Reshaping a helical minibinder against a DUF1203 protein

The starting design is a helical, arginine-rich minibinder of 84 residues, set against a DUF1203 domain-containing protein from Roseobacteraceae. Its structures and the effects of mutating it may look plausible, but all are computed and none is measured.

Target: MSYRITGLSPAPFTSLFGLSDAALAAQGAERVIADAPNCYPDRITMRDAEVGESLLLLNYQHQPASSPYQSSHAIFVLEGAETTYCAIDEIPPVMSHRLLSLRGFNAVDKIEDGRVVPGAEADATIRDMLDNDKIRYIHAHNAGHGCYAGLIERG

Starting design: MTEAEFIAEMRRRFPKMSKKEEKYAKRFFRFLKRQQPGVSSREIIRRAARLMSRFGRGGFIRQLRRLFARARRRRSRRRSRFDF

In silico complex, binder last:
């Protein structure tokens, strides 16, 4: 079986791009210029920002469902990102060098299964989780700080 | 590319660049070379120019000050890892 990993659409964030620091703060967002490699994962393009690139830190509701699992967390998005990451049967480097919490949701948006795995070893776990027909999609989170990392679906 | 060549190219793109902005551009060039030793000179120019264009003259210095301050804080907090 195949799986697909997708990043976020830029559409919800484009109105924030180019705003002044004060205007961003008024909307609960903060601009950050990356100071080190491999420290600032962008959730749209699914890559770490390079040193000197501008990101926005903002609260994102990654699980909007009307269920007890409704949740949000701080994420980075690359300022000016235009193209949503999408790949079949591949783990993007931003996920592969981190420890992941994989949350398998069923048709009523409740957690059916949860796994913690090194991202470099996640391929087999994703396939095993998706062999369970009750799992409709998986949300990946970074296991440490808990930030939403991406959507995984059957491909 | 030398630092002098980098500044010459930045001044070609931004003729009204102040001496203070030039000082910060030099510092950014050195910072990038340290943080990402394999980065090409063409790429350093692109990143510096984008910062100058996006934030304007006053914003360029402000954003670089924030970047350098954040980098100093990262070095002093190396005992624990922070990752989003």
């Amino acid at each position: 079986m195949s799986y697909r990993i997708t990043g976020l659409s830029p559409a919800p964030f484009t109105s924030l791009f180019g705003l002044s620091d004060a205007a961003l703060a008024a909307q609960g967002a903060e601009r950050v210029i990356a100071d080190a490699p491999n420290c600032y994962p962008d959730r749209i393009t699914m890559r770490d920002a390079e040193v000197g690139e501008s990101l926005l830190l903002l609260n994102y509701q990654h699980q909007p469902a009307s269920s007890p699992y409704q949740s949000s967390h701080a994420i980075f998005v690359l300022e000016g990102a235009e193209t949503t990451y999408c790949a079949i049967d591949e783990i993007p480097p931003v996920m592969s060098h981190r420890l992941l919490s994989l949350r398998g949701f069923n048709a009523v948006d409740k957690i059916e299964d949860g796994r913690v795995v090194p991202g470099a070893e996640a391929d087999a776990t994703i396939r095993d989780m998706l062999d369970n027909d009750k799992i409709r999609y998986i949300h990946a989170h970074n296991a440490g700080h808990g930030c939403y990392a991406g959507l995984i679906e059957r491909g | 590319m030398t630092e002098a060549e980098f500044i010459a190219e930045m001044r070609r793109r931004f003729p009204k660049m102040s001496k203070k902005e030039e000082k910060y551009a030099k510092r950014f060039f050195r910072f990038l070379k340290r943080q990402q030793p394999g980065v090409s000179s063409r790429e350093i120019i692109r990143r510096a120019a984008r910062l100058m264009s996006r934030f304007g003259r006053g914003g360029f210095i402000r954003q670089l000050r924030r970047l350098f301050a954040r980098a100093r804080r990262r070095r002093s907090r190396r005992r624990s890892r922070f990752d989003f």

Binder helices 2, 3 and 4 cover the target strand containing I33 and the loops bearing D35 and V51. Hydrophobic side chains meet target I33 and V51, while arginines pair with target D21, D35, E50 and E79. The binder's tail reaches a separate patch around target R98 and H145. Each variant is built on the best design so far, the incumbent, and compared with it.

The first variant is F31V/R47E/A71R/D83L. Binder F31 and A71 rest against target D35, with F31 also touching target V51, while R47 and D83 form salt bridges to target E50 and R98. The variant ranks far worse and has no reliable pose. Turning R47 into an acid beside target E50 is a plausible cause, though the mutations cannot be separated.

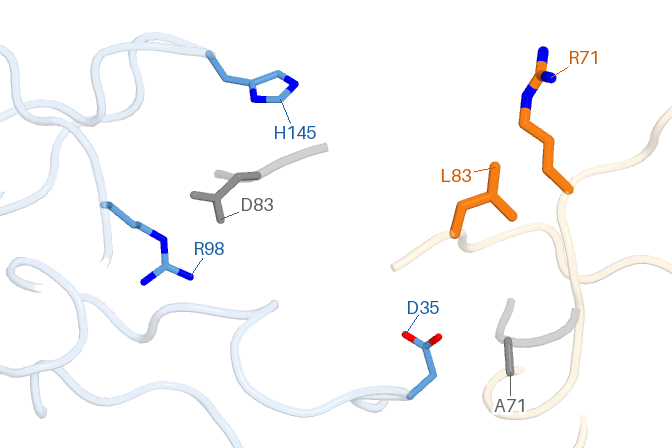
A71R and D83L laid onto the earlier pose near target D35, R98 and H145, with old side chains gray, new ones orange and target residues blue. In every panel, a dashed line is a polar contact in that particular model; some don't hold up in repeat predictions, and the text doesn't count them.

L32V/Q36L changes two binder residues that lie against target V51. It is predicted to be very harmful, leaving the binder's placement uncertain. Valine has less reach and leucine lacks glutamine's polar tip, so either could loosen the fit.

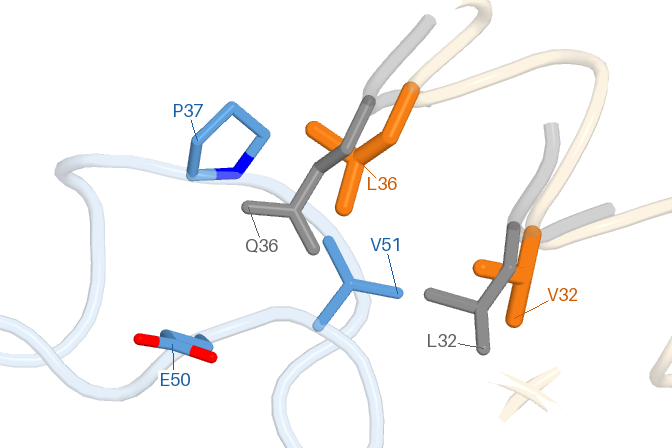
Q36L and L32V beside target P37, E50 and V51.

Next comes F31P/R54K/F55R/D83N. Binder F31 touches target D35 and V51, F55 covers target R31 and I33, and R54 and D83 pair with target E79 and R98. This ranks far worse, with no dependable binding mode. Proline may disrupt helix 2, and the arginine at 55 would face a like charge in target R31.

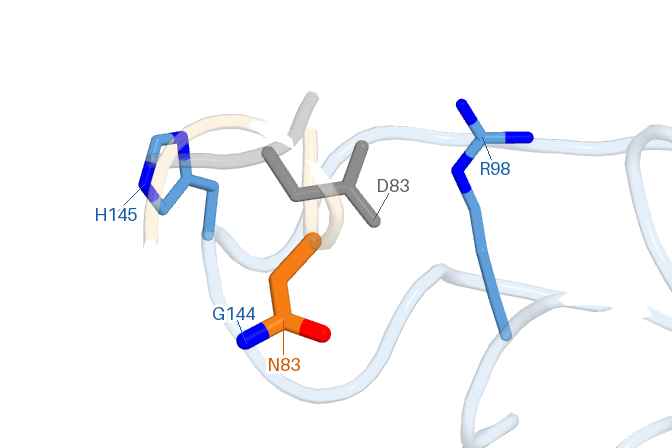
D83N near target R98, G144 and H145.

R54E/R66V replaces the binder arginines that bridge to target E79 and D21. The predicted harm is large, and no clear pose emerges. Both bridges become impossible, and the new glutamate may be repelled by target E79.

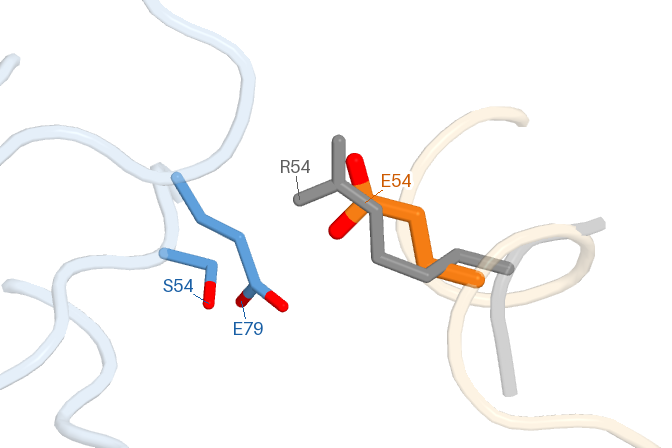
R54E next to target S54 and E79.

R47K/R70K swaps two other arginines. Besides pairing with target E50, binder R47 hydrogen-bonds to the backbone of target V51, while R70 does so at target I33 and touches V32 and D35. The variant ranks far worse and cannot be placed with confidence. Since charge is preserved, arginine's reach and flat, hydrogen-bonding tip probably matter at one site or both.

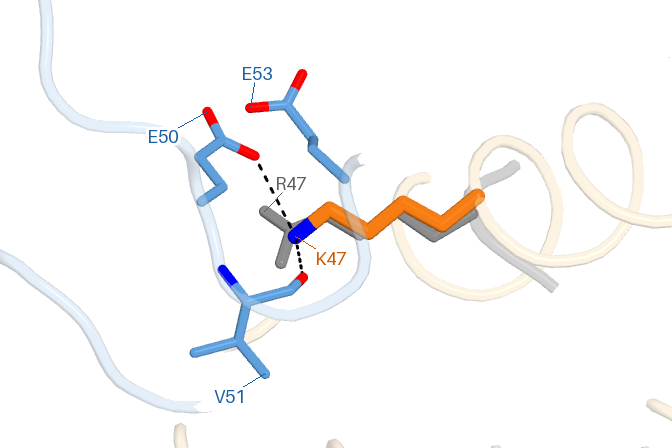
R47K with target E50, V51 and E53.

In G59E/F84A, binder G59 has no lasting contact, whereas F84 nestles against target L57, F76 and C147 and makes a backbone hydrogen bond to N142. This ranks better and becomes the incumbent. A84 makes no regular contact, nor now do binder F82 and D83, and E59 sits near the like charge of target D21. These contacts do not explain the gain, but the tail's grip appears dispensable.

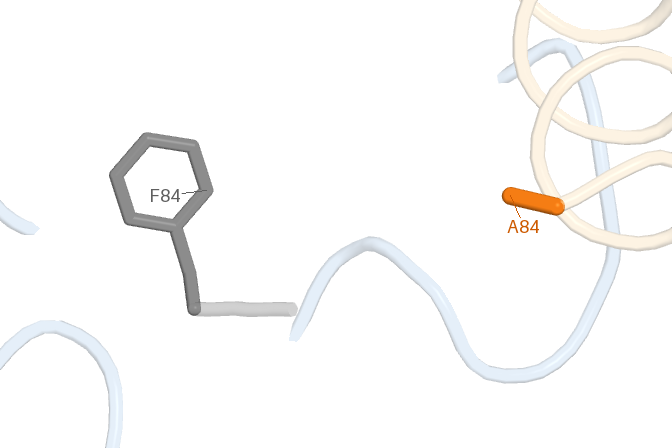
F84A with the old binder laid onto the new pose, and no target residue near enough to draw.

F31Y/L51M alters binder F31, lying on target D35 and V51, and L51, which only grazes target I33 and G52. The pair is predicted to be harmful. Y31 hydrogen-bonds to the backbone of target D35 and M51 meets target G52, but binder Q35 loses its own bond to that backbone, and both Q35 and Q36 stop leaning on target V51. The added hydroxyl may displace a better arrangement.

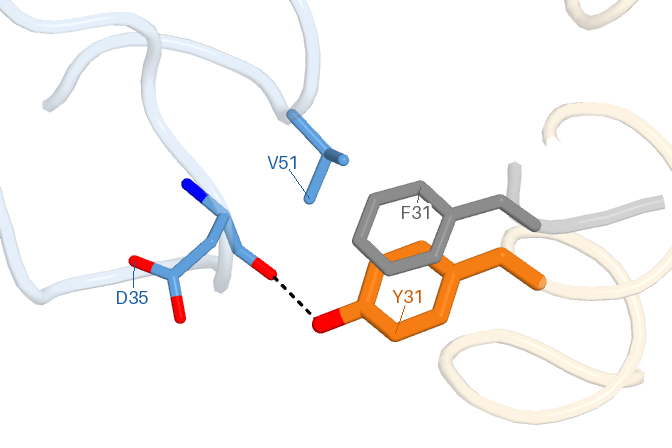
F31Y against target D35 and V51.

Q36W/R74H involves two well-connected residues. Binder Q36 now hydrogen-bonds to target E50 and the V51 backbone, while R74 bridges to target D35, bonds to Y40 and touches A36 and C39. The result ranks far worse, without a trustworthy pose. Tryptophan is unlikely to reproduce glutamine's bonds, and histidine is shorter than arginine and mostly uncharged.

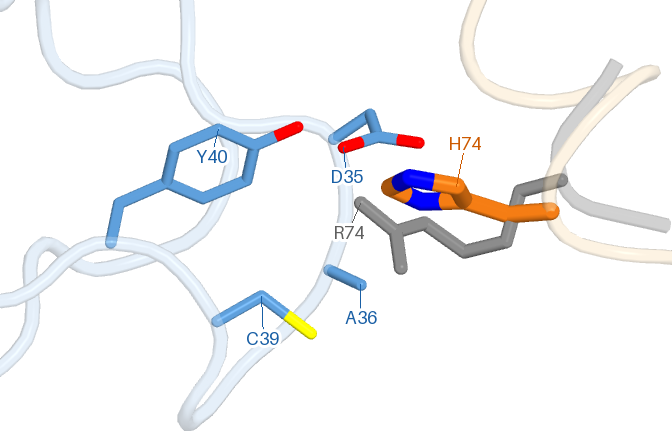
R74H among target D35, A36, C39 and Y40.

Q35A/R54M/R66P/L67F spans three helices. Binder Q35 bonds to the target D35 backbone, R54 and R66 pair with target E79 and D21, and L67 sits on target I33 and D35. It ranks worse. The binder shifts, with F67 spreading onto target A34 and V51, A35 touching target V51, M54 touching target E79 and P66 making no stable contact. Lost polar bonds, a proline in helix 4 and the bulkier ring could all contribute.

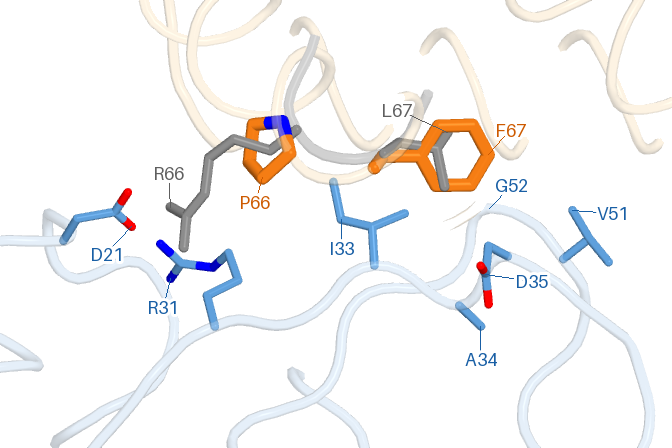
L67F and R66P with target D21, I33, A34, D35 and V51.

Q36S/R47L/R66Q/R70E changes binder Q36 and R47, which both engage target E50 and V51, along with R66 at target D21 and R70 at target D35. It is predicted to be strongly harmful, and the pose becomes unreliable. Removing three positive charges and adding an acid probably suits this acidic surface poorly.

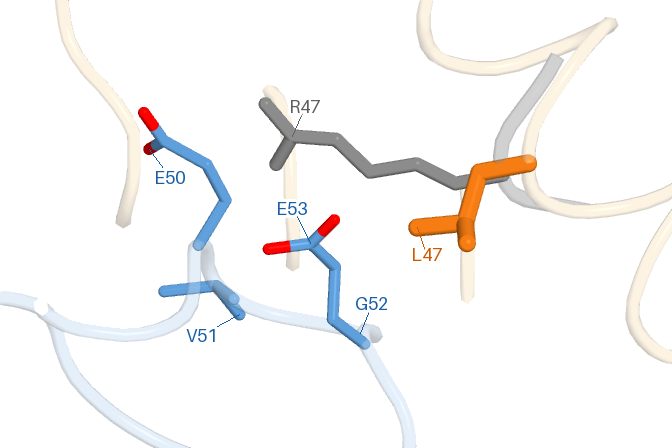
R47L laid onto the earlier pose beside target E50, V51, G52 and E53.

F31W/F55W enlarges the binder rings that cover target D35 and V51 on one side and target R31 and I33 on the other. This ranks far worse, with no convincing placement. At least one site may lack room for tryptophan.

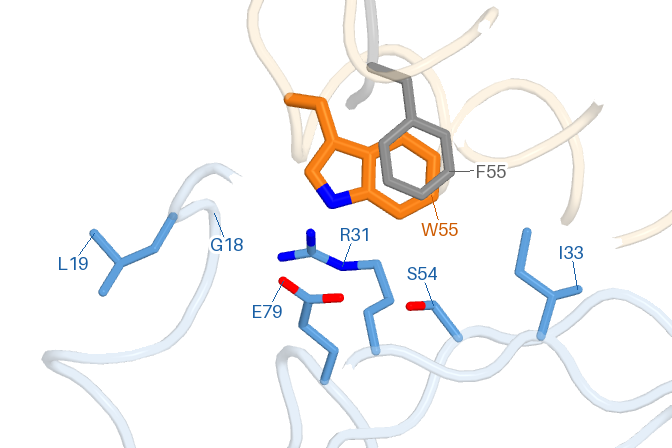
F55W near target G18, R31, I33 and E79.

R54M/D83P replaces binder R54, paired with target E79, and D83, now free of the target. It ranks far better and takes over as incumbent. M54 still lies against target E79, P83 stays unengaged, and binder L51 settles onto target I33. Methionine may favor closer nonpolar packing, but proline could also help by stiffening the tail, and R54M was earlier part of a variant that ranked worse.

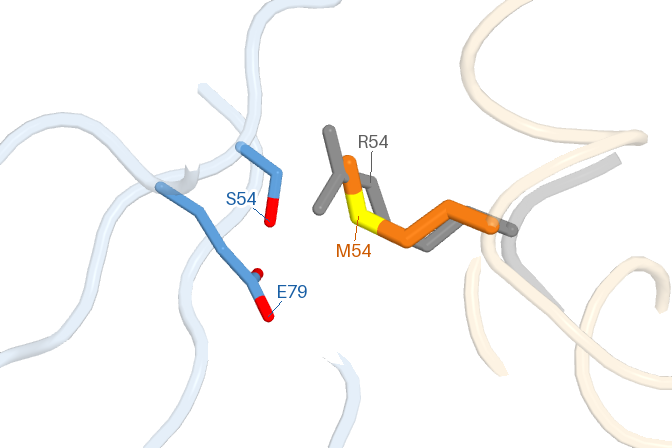
R54M beside target S54 and E79.

Q36I/R74Y returns to binder Q36, bonded to the target V51 backbone, and R74, tied to target D35 and Y40. The prediction is one of substantial harm. I36 touches target V51 without the hydrogen bond, and Y74 has no persistent contact. Binder R81 picks up target D35, and E59 reaches target S20 and D21, but these apparently cannot replace the lost bonds.

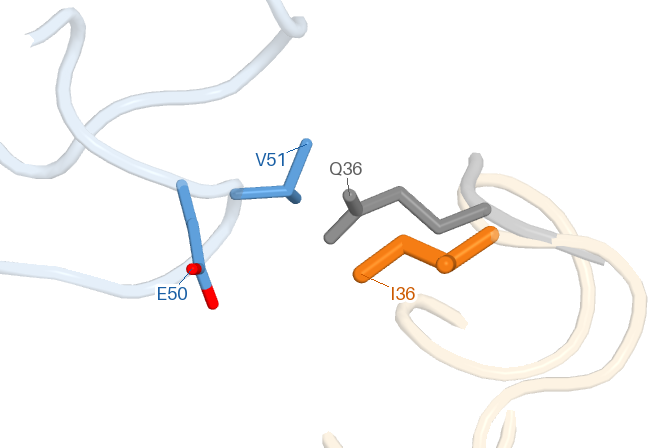
Q36I next to target E50 and V51.

K23R/F55L/E59G/F82Y follows. Binder K23 and F82 have no regular target partner, F55 covers target R31 and I33, and E59 is near target D21. The set is predicted to be helpful and becomes the incumbent. L55 keeps only target R31, while R23, G59 and Y82 remain unengaged. Binder R47, M54 and Q63 gain packing against target G52, G18 and D21 respectively, and R66 gives up its salt bridge. Relief of repulsion at 59 and a smaller residue at 55 may let the helices sit closer, though neither is tested alone.

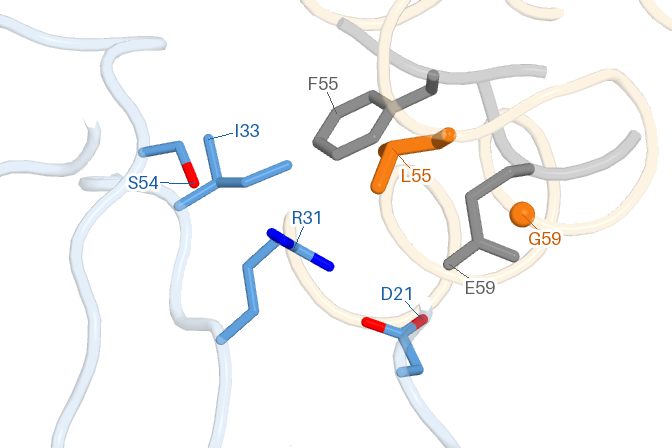
F55L and E59G with target D21, R31, I33 and S54.

L55F/R62F/L67F/R70Y introduces aromatics where binder L55 meets target R31, R62 pairs with target D21, and L67 and R70 engage target I33 and D35. It ranks far worse, and no firm pose is found. The rings probably crowd the strand while sacrificing the arginines' polar bonds.

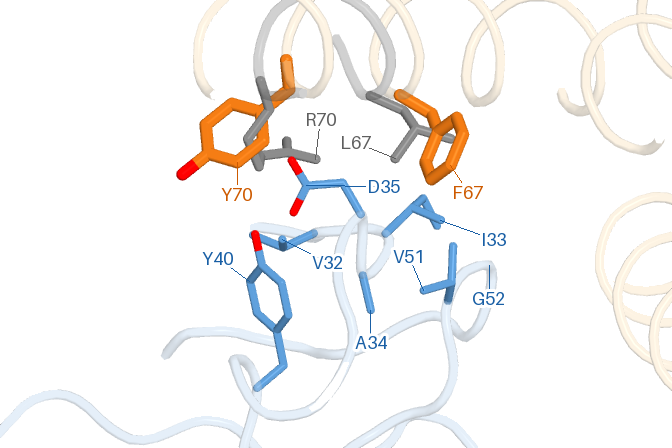
L67F and R70Y along target V32, I33, A34 and D35.

In F28Y/Q35N/R47F/L67F, binder F28 starts on target G52, Q35 on the target D35 backbone, R47 on target E50 and V51, and L67 on target I33 and D35. The variant ranks worse. It docks differently, with Y28 bonding to the target D35 backbone, N35 disengaged, F47 on target P37 and V51, and F67 on target D35 and A36. Losing R47 as an anchor may allow the move.

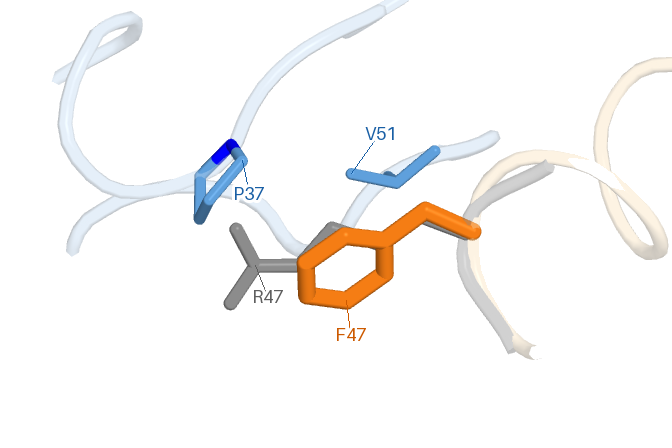
R47F near target P37 and V51, with the old binder laid onto the new pose.

Q35A/L67F changes only binder Q35, bonded to the target D35 backbone, and L67, resting on target I33 and D35. This is predicted to be harmful. A35 retains contact with target V51 but cannot make the bond, F67 adds target A34, and binder F31 leaves target D35. The extra aromatic surface seems not to repay those losses.

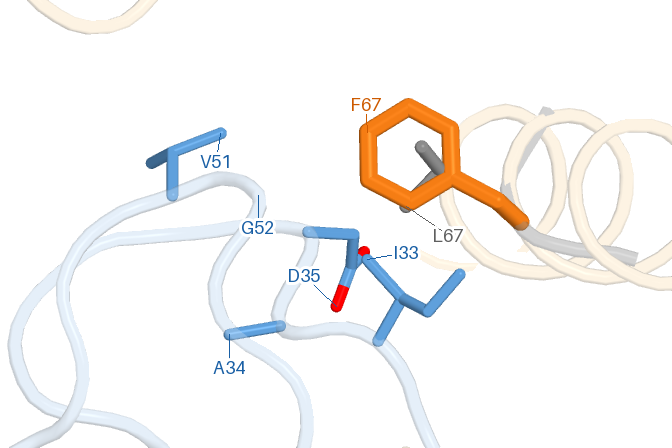
L67F over target I33, A34, D35 and V51.

L51N/L67F alters two binder leucines that share target I33. It ranks far worse, with the binding mode unresolved. A polar asparagine is probably a poor neighbor for that isoleucine.

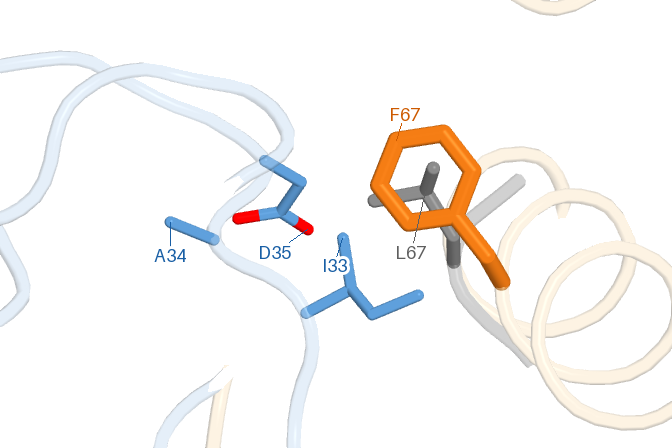
L67F beside target I33, A34 and D35.

Q35A/L51N combines changes at binder Q35, on target D35 and V51, and L51, on target I33. Again the predicted harm is large and the pose uncertain. Both pairs containing L51N fare far worse, while Q35A/L67F keeps its pose, which points to L51N as the most damaging of the three mutations.

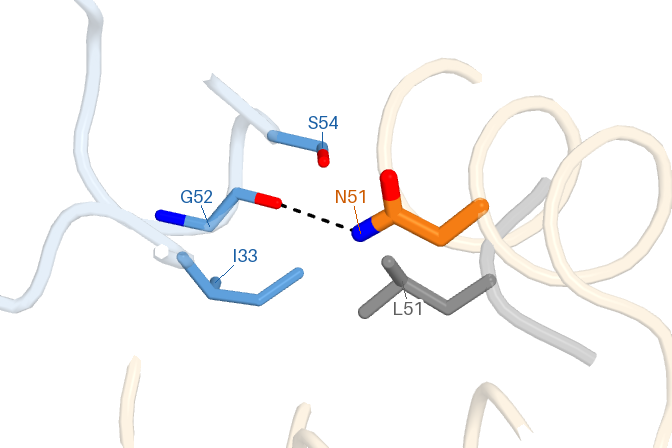
L51N near target I33, G52 and S54.

The best design overall is therefore the incumbent established by K23R/F55L/E59G/F82Y. It differs from the start by K23R/R54M/F55L/F82Y/D83P/F84A, ranks far better, and has a confidently predicted interface.

Final design: MTEAEFIAEMRRRFPKMSKKEERYAKRFFRFLKRQQPGVSSREIIRRAARLMSMLGRGGFIRQLRRLFARARRRRSRRRSRYPA

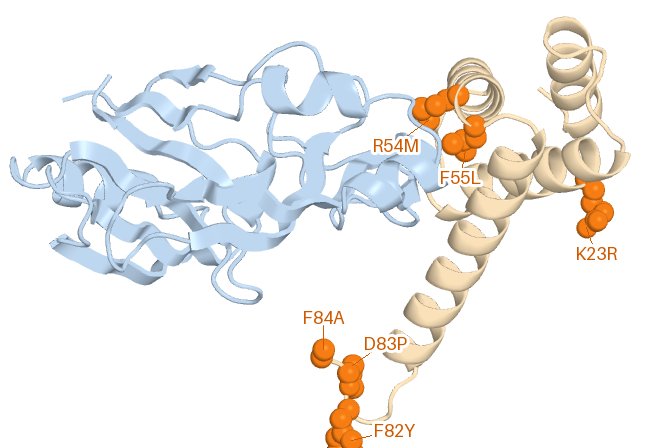
The final complex, with the target pale blue, the binder pale orange and side chains that differ from the start as orange spheres.

Although no mutation is tested alone, the predictions favor a moderately sized hydrophobic center: binder L51 and L67 on target I33, and F28, F31 and L32 around target V51 and G52. At its edge, they favor designs with methionine at binder 54 against target G18 and E79, and leucine at 55 against target R31.

Around that center, the predictions favor long polar side chains. Binder Q35, Q36, R47 and R70 bond to the target backbone, R47 pairs with target E50, R74 holds target D35 and Y40, and R62 and Q63 engage target D21. The tail contacts and the salt bridges from binder 54 and 66 appear expendable. The changes to avoid are acids facing target acids, helix prolines, larger rings at binder 31, 55 or 67, a polar residue at 51, and replacements for the anchoring glutamines and arginines, even when charge is preserved.